The target is a WD40 domain-containing protein from Endozoicomonas sp. 8E, annotated as carrying an anaphase-promoting complex subunit 4 WD40 domain; the sequence used may cover only one domain. The starting binder, a 63-residue minibinder, lies across target β-strands that present small and hydrophobic side chains, with an acidic loop to one side. All effects on binding described here are estimated from computed structures and have not been tested in the laboratory.

Target sequence: MVRKNTIHENNVASAALSAEACHLLTGSRDNTAKIYRHMADGSWETITTIPHESWVNATVFSLDGEHALTASRDGTAKIYSLGCDGSWSEKACLSHDGWVQSASFSDDGSYVVTAGGHMVKITELKRSDLLPASPLFQRICTIL

Starting binder sequence: MEINLYDIKDEGVFQIDEDHYLVVKRPEGDDKDEPVTIIIKVKDHWFKVTLLSGYFSVESVKI

In silico complex, binder last:
């Protein structure tokens, strides 16, 4: 169960669930985004903290749940990808000339569009970044 | 690829290269209640970007 509406969670500006609710991604006015894993006991464990230098106001997962995107008022968007070992790592940091306000993945996760300042950026993710979910990720999703 | 909104002053359909098209719709005159809309085609993927009152919204769309 995702814990919600505590004093700490009142600073949450954005949230997204991955397919089949395997992961939760939050963006916060504390200048971080966090990726949580859904645990077998129904709780959520923080597995990754994504640092920014200002509010994280938009968060998105790719449709396959293997890529996460954060958009921040610090003028950057960050793309994290799920590895074979179930860990998340930064794959890209996209710079804008102002707050990054919104972003989306293409349906197959091969492209990202980010918008902020007076720029719209289109970024292609390489084919290796589009590999299927790792066996560990799939096992985590199904052990409940 | 980057699109600078100050460089796109008119409405129209713009082919940037073989794989990228841009369709830009701007509000007529000073209608602040109508967004600037940009439809972006990247190969076989479509995106809709809107800008209204200083706020961007980006979504993947099906055409």
């Amino acid at each position: 169960m995702v814990r919600k509406n505590t004093i700490h969670e009142n600073n949450v500006a954005s949230a997204a669930l991955s397919a089949e609710a395997c992961h939760l991604l939050t963006g916060s006015r504390d200048n971080t985004a966090k990726i949580y894993r859904h645990m077998a006991d129904g709780s959520w464990e923080t597995i990754t903290t994504i640092p920014h230098e200002s509010w994280v106001n938009a968060t998105v997962f790719s449709l396959d749940g293997e890529h996460a995107l954060t958009a921040s008022r610090d003028g950057t968007a960050k793309i994290y990808s799920l590895g074979c070992d179930g860990s998340w790592s930064e794959k890209a940091c996209l710079s804008h000339d102002g707050w990054v306000q919104s972003a989306s993945f293409s349906d197959d996760g091969s492209y990202v569009v980010t918008a902020g300042g007076h720029m719209v950026k289109i970024t292609e993710l390489k084919r290796s970044d589009l590999l299927p979910a790792s066996p560990l990720f799939q096992r985590i999703c199904t052990i409940l | 690829m980057e699109i600078n909104l100050y460089d796109i002053k008119d409405e129209g359909v713009f082919q940037i290269d073989e794989d990228h098209y841009l369709v830009v719709k701007r509000p007529e005159g000073d209608d602040k209640d109508e967004p600037v809309t940009i439809i972006i085609k990247v190969k076989d993927h479509w995106f809709k970007v809107t800008l209204l009152s200083g706020y961007f919204s980006v979504e993947s769309v099906k055409i």

In the starting model, binder strand 1 pairs through its backbone with target His118, Val120 and Ile122. Strand 6 makes hydrogen bonds to target Gln101, Ser102 and Ser104. Side chains from strands 4 and 5 cover target Tyr111, Val113, Val120 and Ile122, while binder His45 and Lys62 reach the acidic loop at Asp108 and Asp107, respectively. Each step mutates the current lead, the best design up to that point, and is compared with it.

Step 1 changes Ser57 to Asn and Val58 to Ile, both in strand 6, and the variant scores below the starting design. Binder Val58 rests against target Ser102, Ala103, Ser104 and Val113, with a backbone hydrogen bond to Ser102, whereas Ser57 only grazes Ser102. The variant cannot be placed reliably on the target, so its contacts are unknown. An extra methyl group may crowd the site around position 58, but this step alone cannot separate the mutations. Neither is kept.

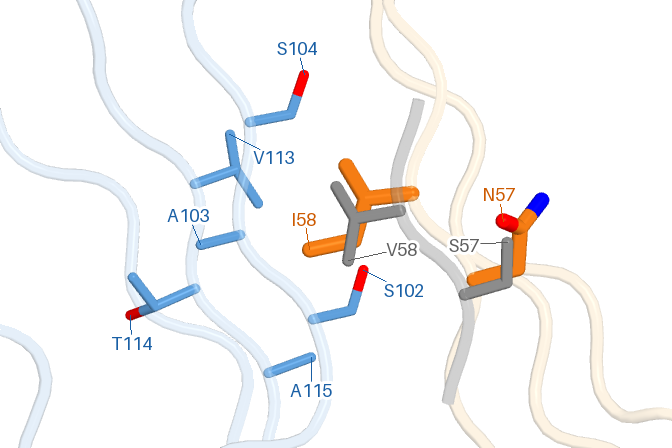
Binder Val58 to Ile and Ser57 to Asn near target Ser102, Ala103, Ser104 and Val113, with old side chains in gray, new ones in orange and target residues in blue. Only one of the repeated predictions is pictured each time, with dashes for its possible hydrogen bonds; some don't hold up in repeat predictions, and the text doesn't count them.

Step 2 changes Glu2 to Asp in strand 1, and the design is predicted to bind more tightly. Both acids lie against target Met119 and Lys121 and form a salt bridge with the lysine, so the contacts do not explain the gain. A shorter side chain may give up less freedom in making the same ion pair. The Asp2 design becomes the current lead.

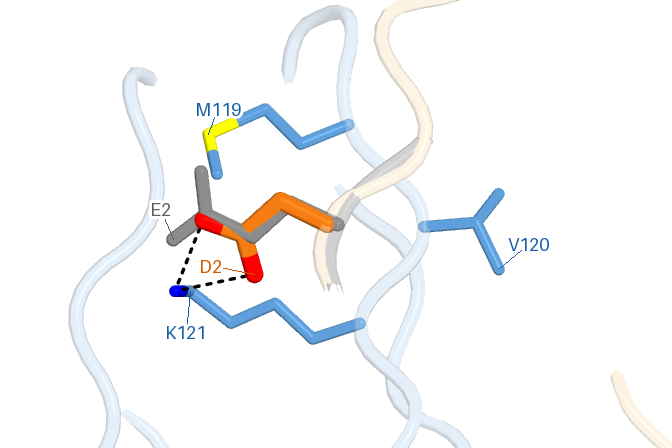
Binder Glu2 to Asp beside target Met119, Val120 and Lys121.

Step 3 makes Ser57 to Asn alone, which is predicted to be harmless but no improvement. Asparagine, like serine, has only a glancing contact with target Ser102. This points to Ile58 as the likelier cause of the loss in step 1. The current lead retains Ser57.

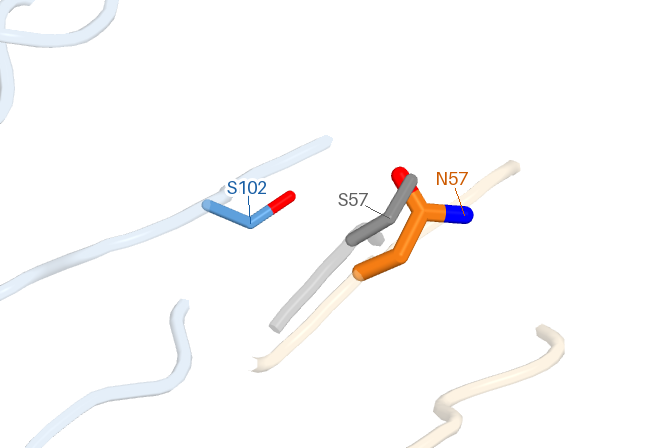
Binder Ser57 to Asn next to target Ser102.

Step 4 changes His20 to Ile in strand 3, and the result scores far above the current lead. The histidine scarcely reaches target Ile122, whereas the isoleucine packs against it. Binder Ile3 also comes into contact with Ile122, while Met1 loses its packing there. Replacing a polar ring with a branched hydrocarbon probably gives this hydrophobic target residue a better matched cover. Ile20 is carried forward with Asp2.

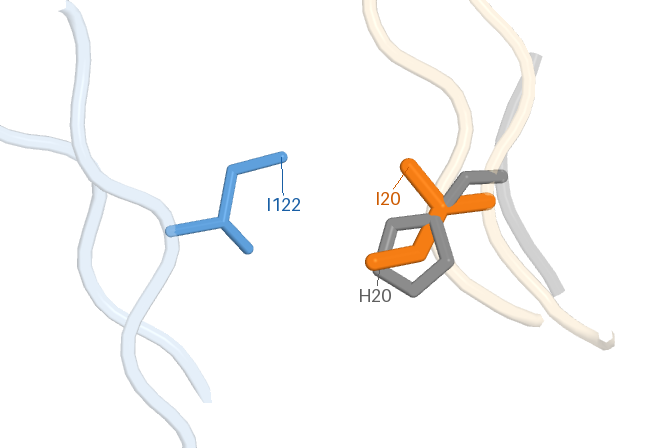
Binder His20 to Ile with target Ile122.

In step 5, Phe56 to Val in strand 6 is predicted to be harmful. The phenylalanine spreads over target Gln101, Ala115, Gly116 and Gly117, and its backbone hydrogen-bonds to Gln101. Valine loses that bond and the contact with Gly117. Packing is also redistributed elsewhere: binder Val58 gains target Ala115, for example, while binder Ile40 leaves target Ile122. A surface of alanine and glycine offers little side chain to meet, so it plausibly suits a broad ring better than a short branch. Phe56 stays.

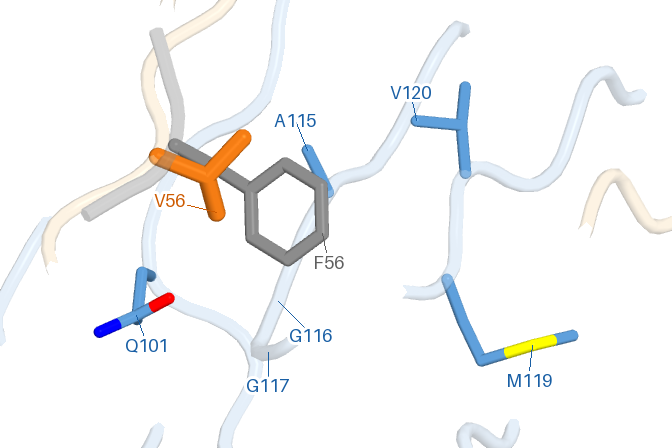
Binder Phe56 to Val near target Gln101, Ala115, Gly116 and Gly117.

Step 6 combines Val42 to Met in strand 4 with Val49 to Tyr in strand 5, and the variant is predicted to bind far more weakly. In the current lead, Val42 contacts target Tyr111 and Val49 contacts target Val120. With both enlarged, no dependable bound arrangement emerges. The added bulk may not fit between the two proteins, though either mutation could be responsible. Both are discarded.

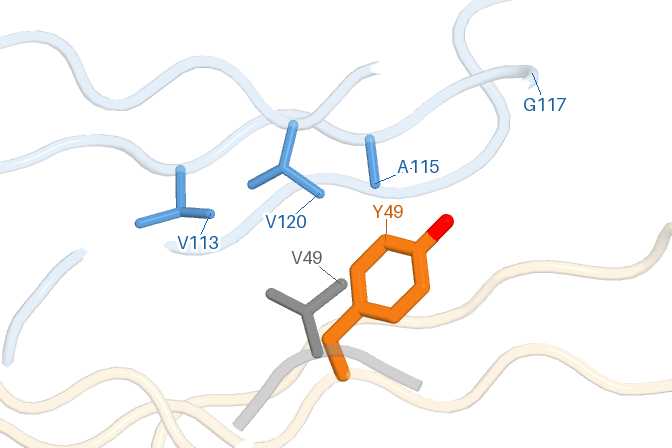
Binder Val49 to Tyr among target Val113, Ala115, Gly117 and Val120.

Step 7 changes Met1 to Leu in strand 1 and Glu59 to Gln in strand 6, and scores below the current lead. Leucine preserves the backbone hydrogen bond to target Ile122 and adds packing against it, while position 59 brushes target Ser104 with either side chain. These contacts do not account for the loss, and an added contact evidently need not mean a better design. Met1 and Glu59 remain.

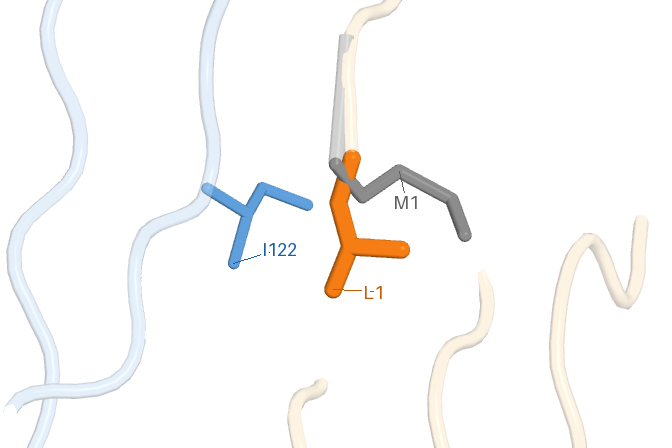
Binder Met1 to Leu beside target Ile122.

Step 8 pairs Tyr6 to Trp in strand 1 with Gly54 to Ile in the loop before strand 6, a combination predicted to be very harmful. Tryptophan keeps both the packing and the hydrogen bonding that tyrosine has with target His118. Ile54, however, loses the backbone hydrogen bond from glycine to target Gln101 and finds no lasting contact. Binder Phe56 also slips off target Gly116, although Leu5 gains target Val120. Glycine allows backbone angles that isoleucine disfavors, so a strained loop is a reasonable, unproven explanation. The pair is dropped.

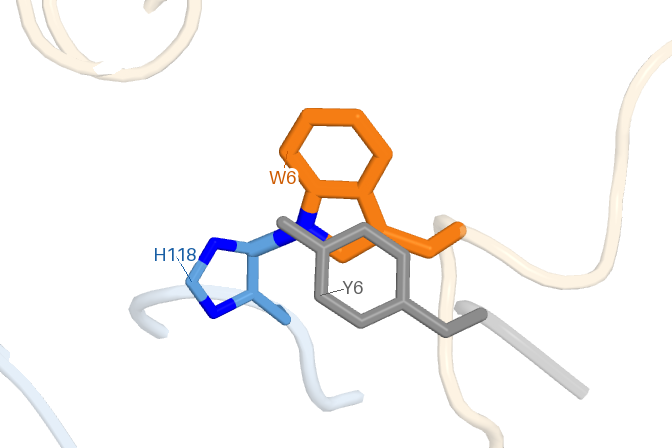
Binder Tyr6 to Trp with target His118.

Step 9 changes Ser57 to Ile and Lys62 to His, and the design scores about level with the current lead. Position 57 still only skims target Ser102. Near the binder's C-terminus, the salt bridge from Lys62 to target Asp107 gives way to a hydrogen bond from histidine, suggesting that this aspartate accepts either kind of polar partner. Neither mutation is adopted.

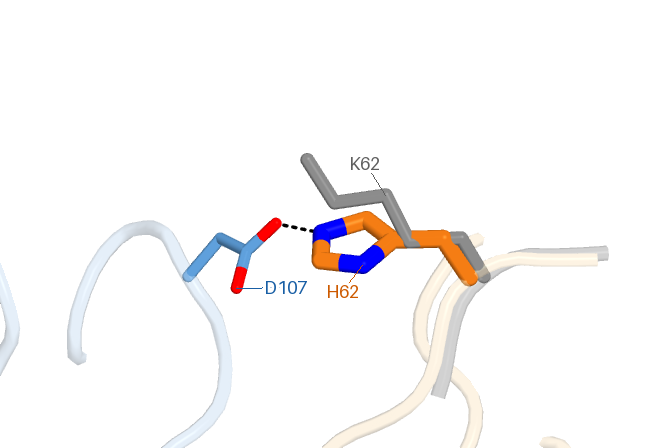
Binder Lys62 to His near target Asp107.

With Val49 to Ala and Glu59 to Pro, the step 10 design is predicted to bind far more weakly. Alanine gives up the packing on target Val120 and only lightly touches Ser102 and Ala115, while proline loses the faint contact with target Ser104. The binder shifts: Thr50 and Leu51 pick up target Ser102 and Gln101, but Gly54 and Phe56 lose their backbone hydrogen bonds to Gln101. Alanine may leave a cavity, and proline, which lacks a backbone NH, may distort strand 6. Their effects cannot be separated, and the current lead stands.

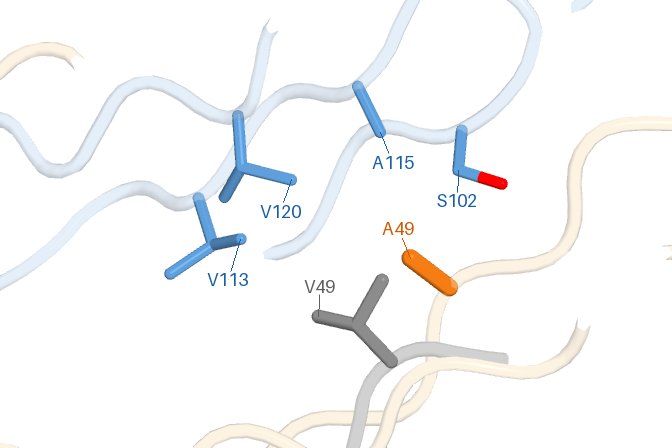
Binder Val49 to Ala with target Ser102, Val113, Ala115 and Val120.

Step 11 changes Leu5 to His in strand 1 and Tyr55 to Ser in strand 6, and the design is predicted to bind more tightly. Leu5 packs against target His118 and pairs with its backbone, but His5 lies against Ile140 in the target's C-terminal segment. The pose shifts, and its neighbors change partners too. Binder Met1 loses its backbone bond to target Ile122 and contacts Leu136. Binder Asp2 leaves target Met119 and Lys121 to make backbone hydrogen bonds with Gln138 and Arg139. Position 55 stays at the fringe of target Gln101. The gain seems to come from the new strand pairing, and both mutations enter the current lead.

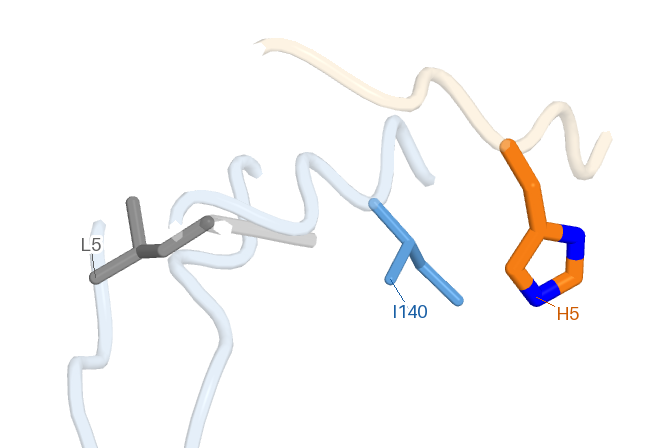
Binder Leu5 to His near target Ile140, with the old binder laid onto the new pose.

Step 12 returns His5 to Leu, leaving Ser55 in place, and scores below the current lead. Position 5 moves from target Ile140 back to His118, and binder Met1 and Asp2 abandon the C-terminal segment for their earlier partners. This single mutation ties the switch in pairing to position 5, although the contacts do not reveal why histidine favors it. His5 is retained.

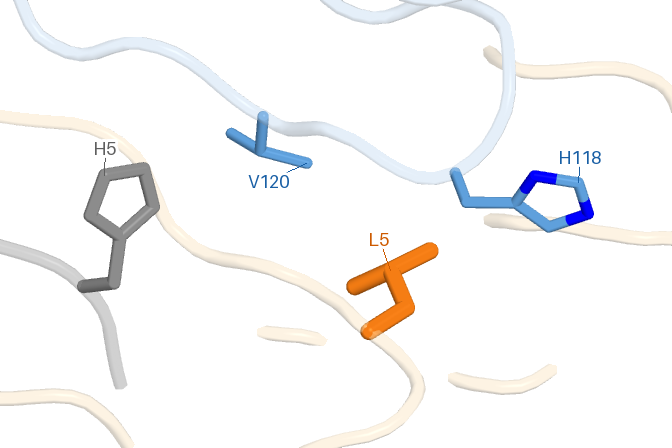
Binder His5 to Leu near target His118 and Val120, with the old binder superposed on the new pose.

Step 13 changes Val49 to His, which is predicted to be very harmful. In place of valine's contact with target Val120, histidine hydrogen-bonds to Ser102 and Ser104 and packs against Ser102, Ala103, Val113 and Ala115, but it does so with the binder in a different pose. A larger, polar ring probably cannot be accommodated where the valine sits. Together with the tyrosine and alanine variants, each of which carries a second mutation, this suggests a need for a hydrophobic side chain of about valine's size. Val49 stays.

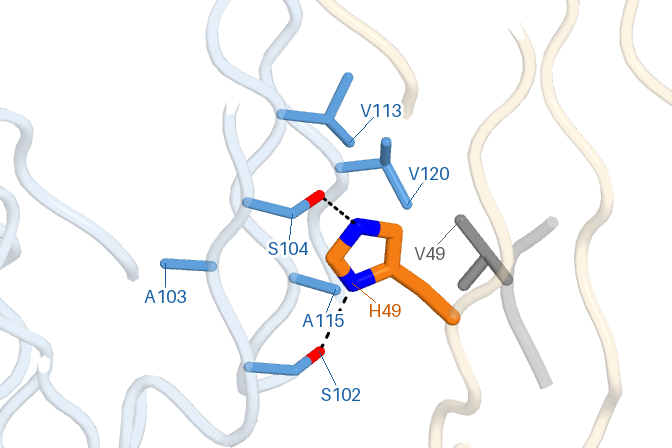
Binder Val49 to His among target Ser102, Ser104, Val113, Ala115 and Val120.

In step 14, Ser55 to Phe leaves predicted binding about the same. Both residues make only marginal contact with target Gln101, as the original tyrosine does. The side chain here appears to matter little, which supports His5 as the source of the gain in step 11. The current lead keeps Ser55.

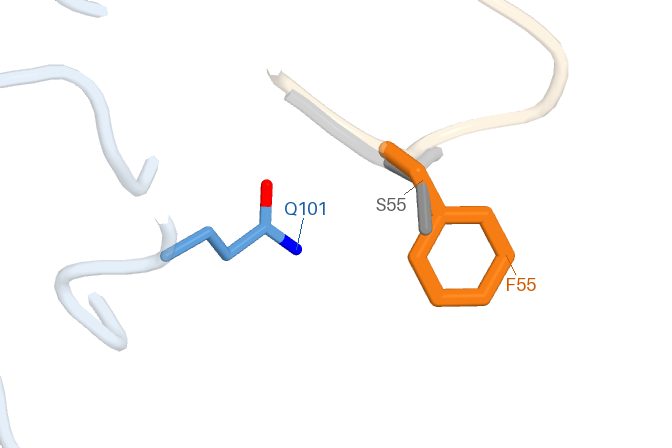
Binder Ser55 to Phe beside target Gln101.

Step 15 combines His5 to Leu with Ser57 to Asn, and the variant is predicted to bind more weakly. Leu5 again pairs with target His118, and strand 1 gives up its contacts with target Leu136, Gln138, Arg139 and Ile140 at positions 1, 2 and 5. Asn57, like serine, hardly engages target Ser102. The resemblance to step 12 implicates the leucine, and neither mutation is kept.

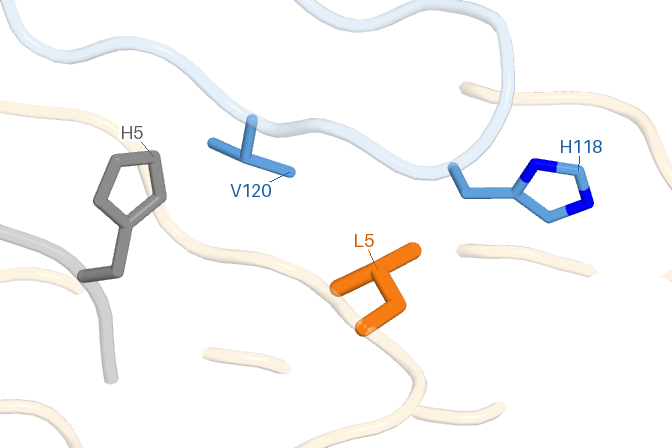
Binder His5 to Leu with target His118 and Val120, the old binder overlaid on the new pose.

Step 16 applies Ser57 to Asn alone, and the design scores about even with the current lead. The slight contact with target Ser102 is unchanged. The mutation thus appears neutral under either pairing of strand 1, and it is not taken up.

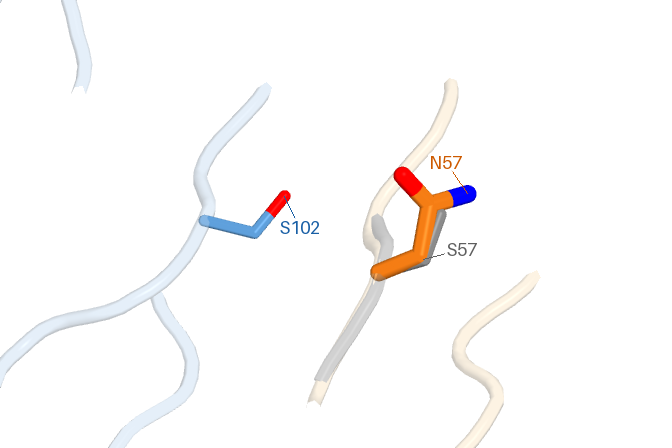
Binder Ser57 to Asn alongside target Ser102.

Step 17 changes His5 to Leu and Thr37 to Glu, and the pair is predicted to be harmful. Position 37, in strand 4, has no persistent contact with the target as either residue. Position 5 once more trades target Ile140 for His118, and Met1 and Asp2 revert with it. That shift is probably enough to explain the loss, and the current lead is unchanged.

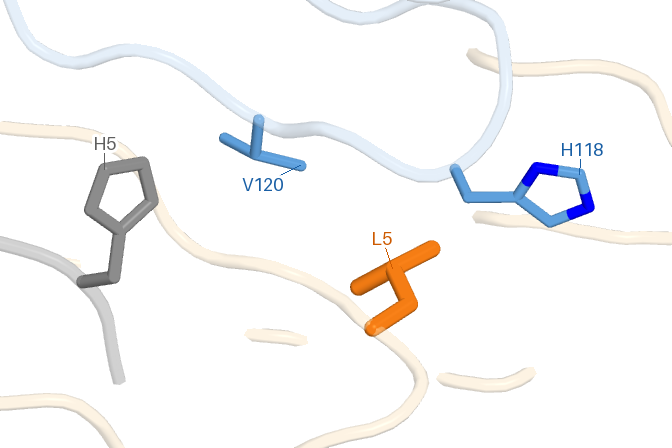
Binder His5 to Leu beside target His118 and Val120, with the old binder aligned to the new pose.

Step 18 changes Ile16 to Lys in strand 2, and the variant scores below the current lead. Isoleucine lightly touches target Ile122, Arg139 and Cys141, whereas lysine holds no stable contact. Binder Tyr6 gains packing on target Cys141, but Met1 loses target Leu136, and Asp2 loses its backbone bonds to target Gln138 and Arg139. A positive charge near Arg139 and these nonpolar residues may unsettle the adjacent strand pairing. Ile16 is retained.

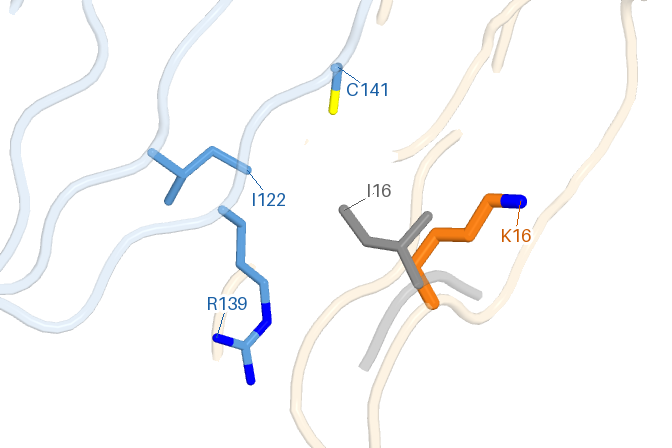
Binder Ile16 to Lys near target Ile122, Arg139 and Cys141.

The best design overall is the one from step 11, carrying Glu2 to Asp, Leu5 to His, His20 to Ile and Tyr55 to Ser. It scores far above the starting design, and its interface is modeled with confidence.

Final binder sequence: MDINHYDIKDEGVFQIDEDIYLVVKRPEGDDKDEPVTIIIKVKDHWFKVTLLSGSFSVESVKI

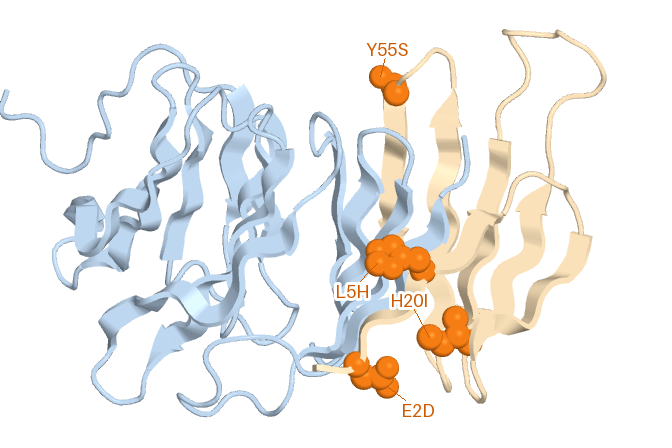
The whole final complex, with the target in pale blue, the binder in pale orange and side chains that differ from the start as orange spheres.

The predictions favor a binder whose first strand pairs with the target's C-terminal segment. Binder Asp2, Asn4, Tyr6 and Ile8 make a ladder of backbone hydrogen bonds to target Leu136, Gln138, Ile140 and Thr142, with histidine at position 5 supporting this arrangement. The acidic binder residues Asp2 and Asp17 form salt bridges with target Arg139.

In the middle of the interface, the models favor hydrophobic side chains of closely matched size: binder Ile20 against target Ile122 and Phe137, Val49 against Val120, and probably Val58 against Val113. The aromatic Phe56 covers target Ala115 and Gly116, while the backbones of Gly54, Phe56, Val58 and Ser60 hydrogen-bond to target Gln101, Ser102 and Ser104. Binder His45 and Phe47 also pack broadly, though no step varies them. Position 62 appears to accept lysine or histidine opposite target Asp107, and positions 55 and 57 tolerate both polar and hydrophobic residues.

The predictions argue against leucine at binder position 5, lysine at 16, histidine at 20 or 49, and shrinking Phe56 to valine. Less certainly, because the evidence comes from paired mutations, they disfavor added bulk at 42 or 58, a change of size at 49, replacing Gly54, and proline in strand 6.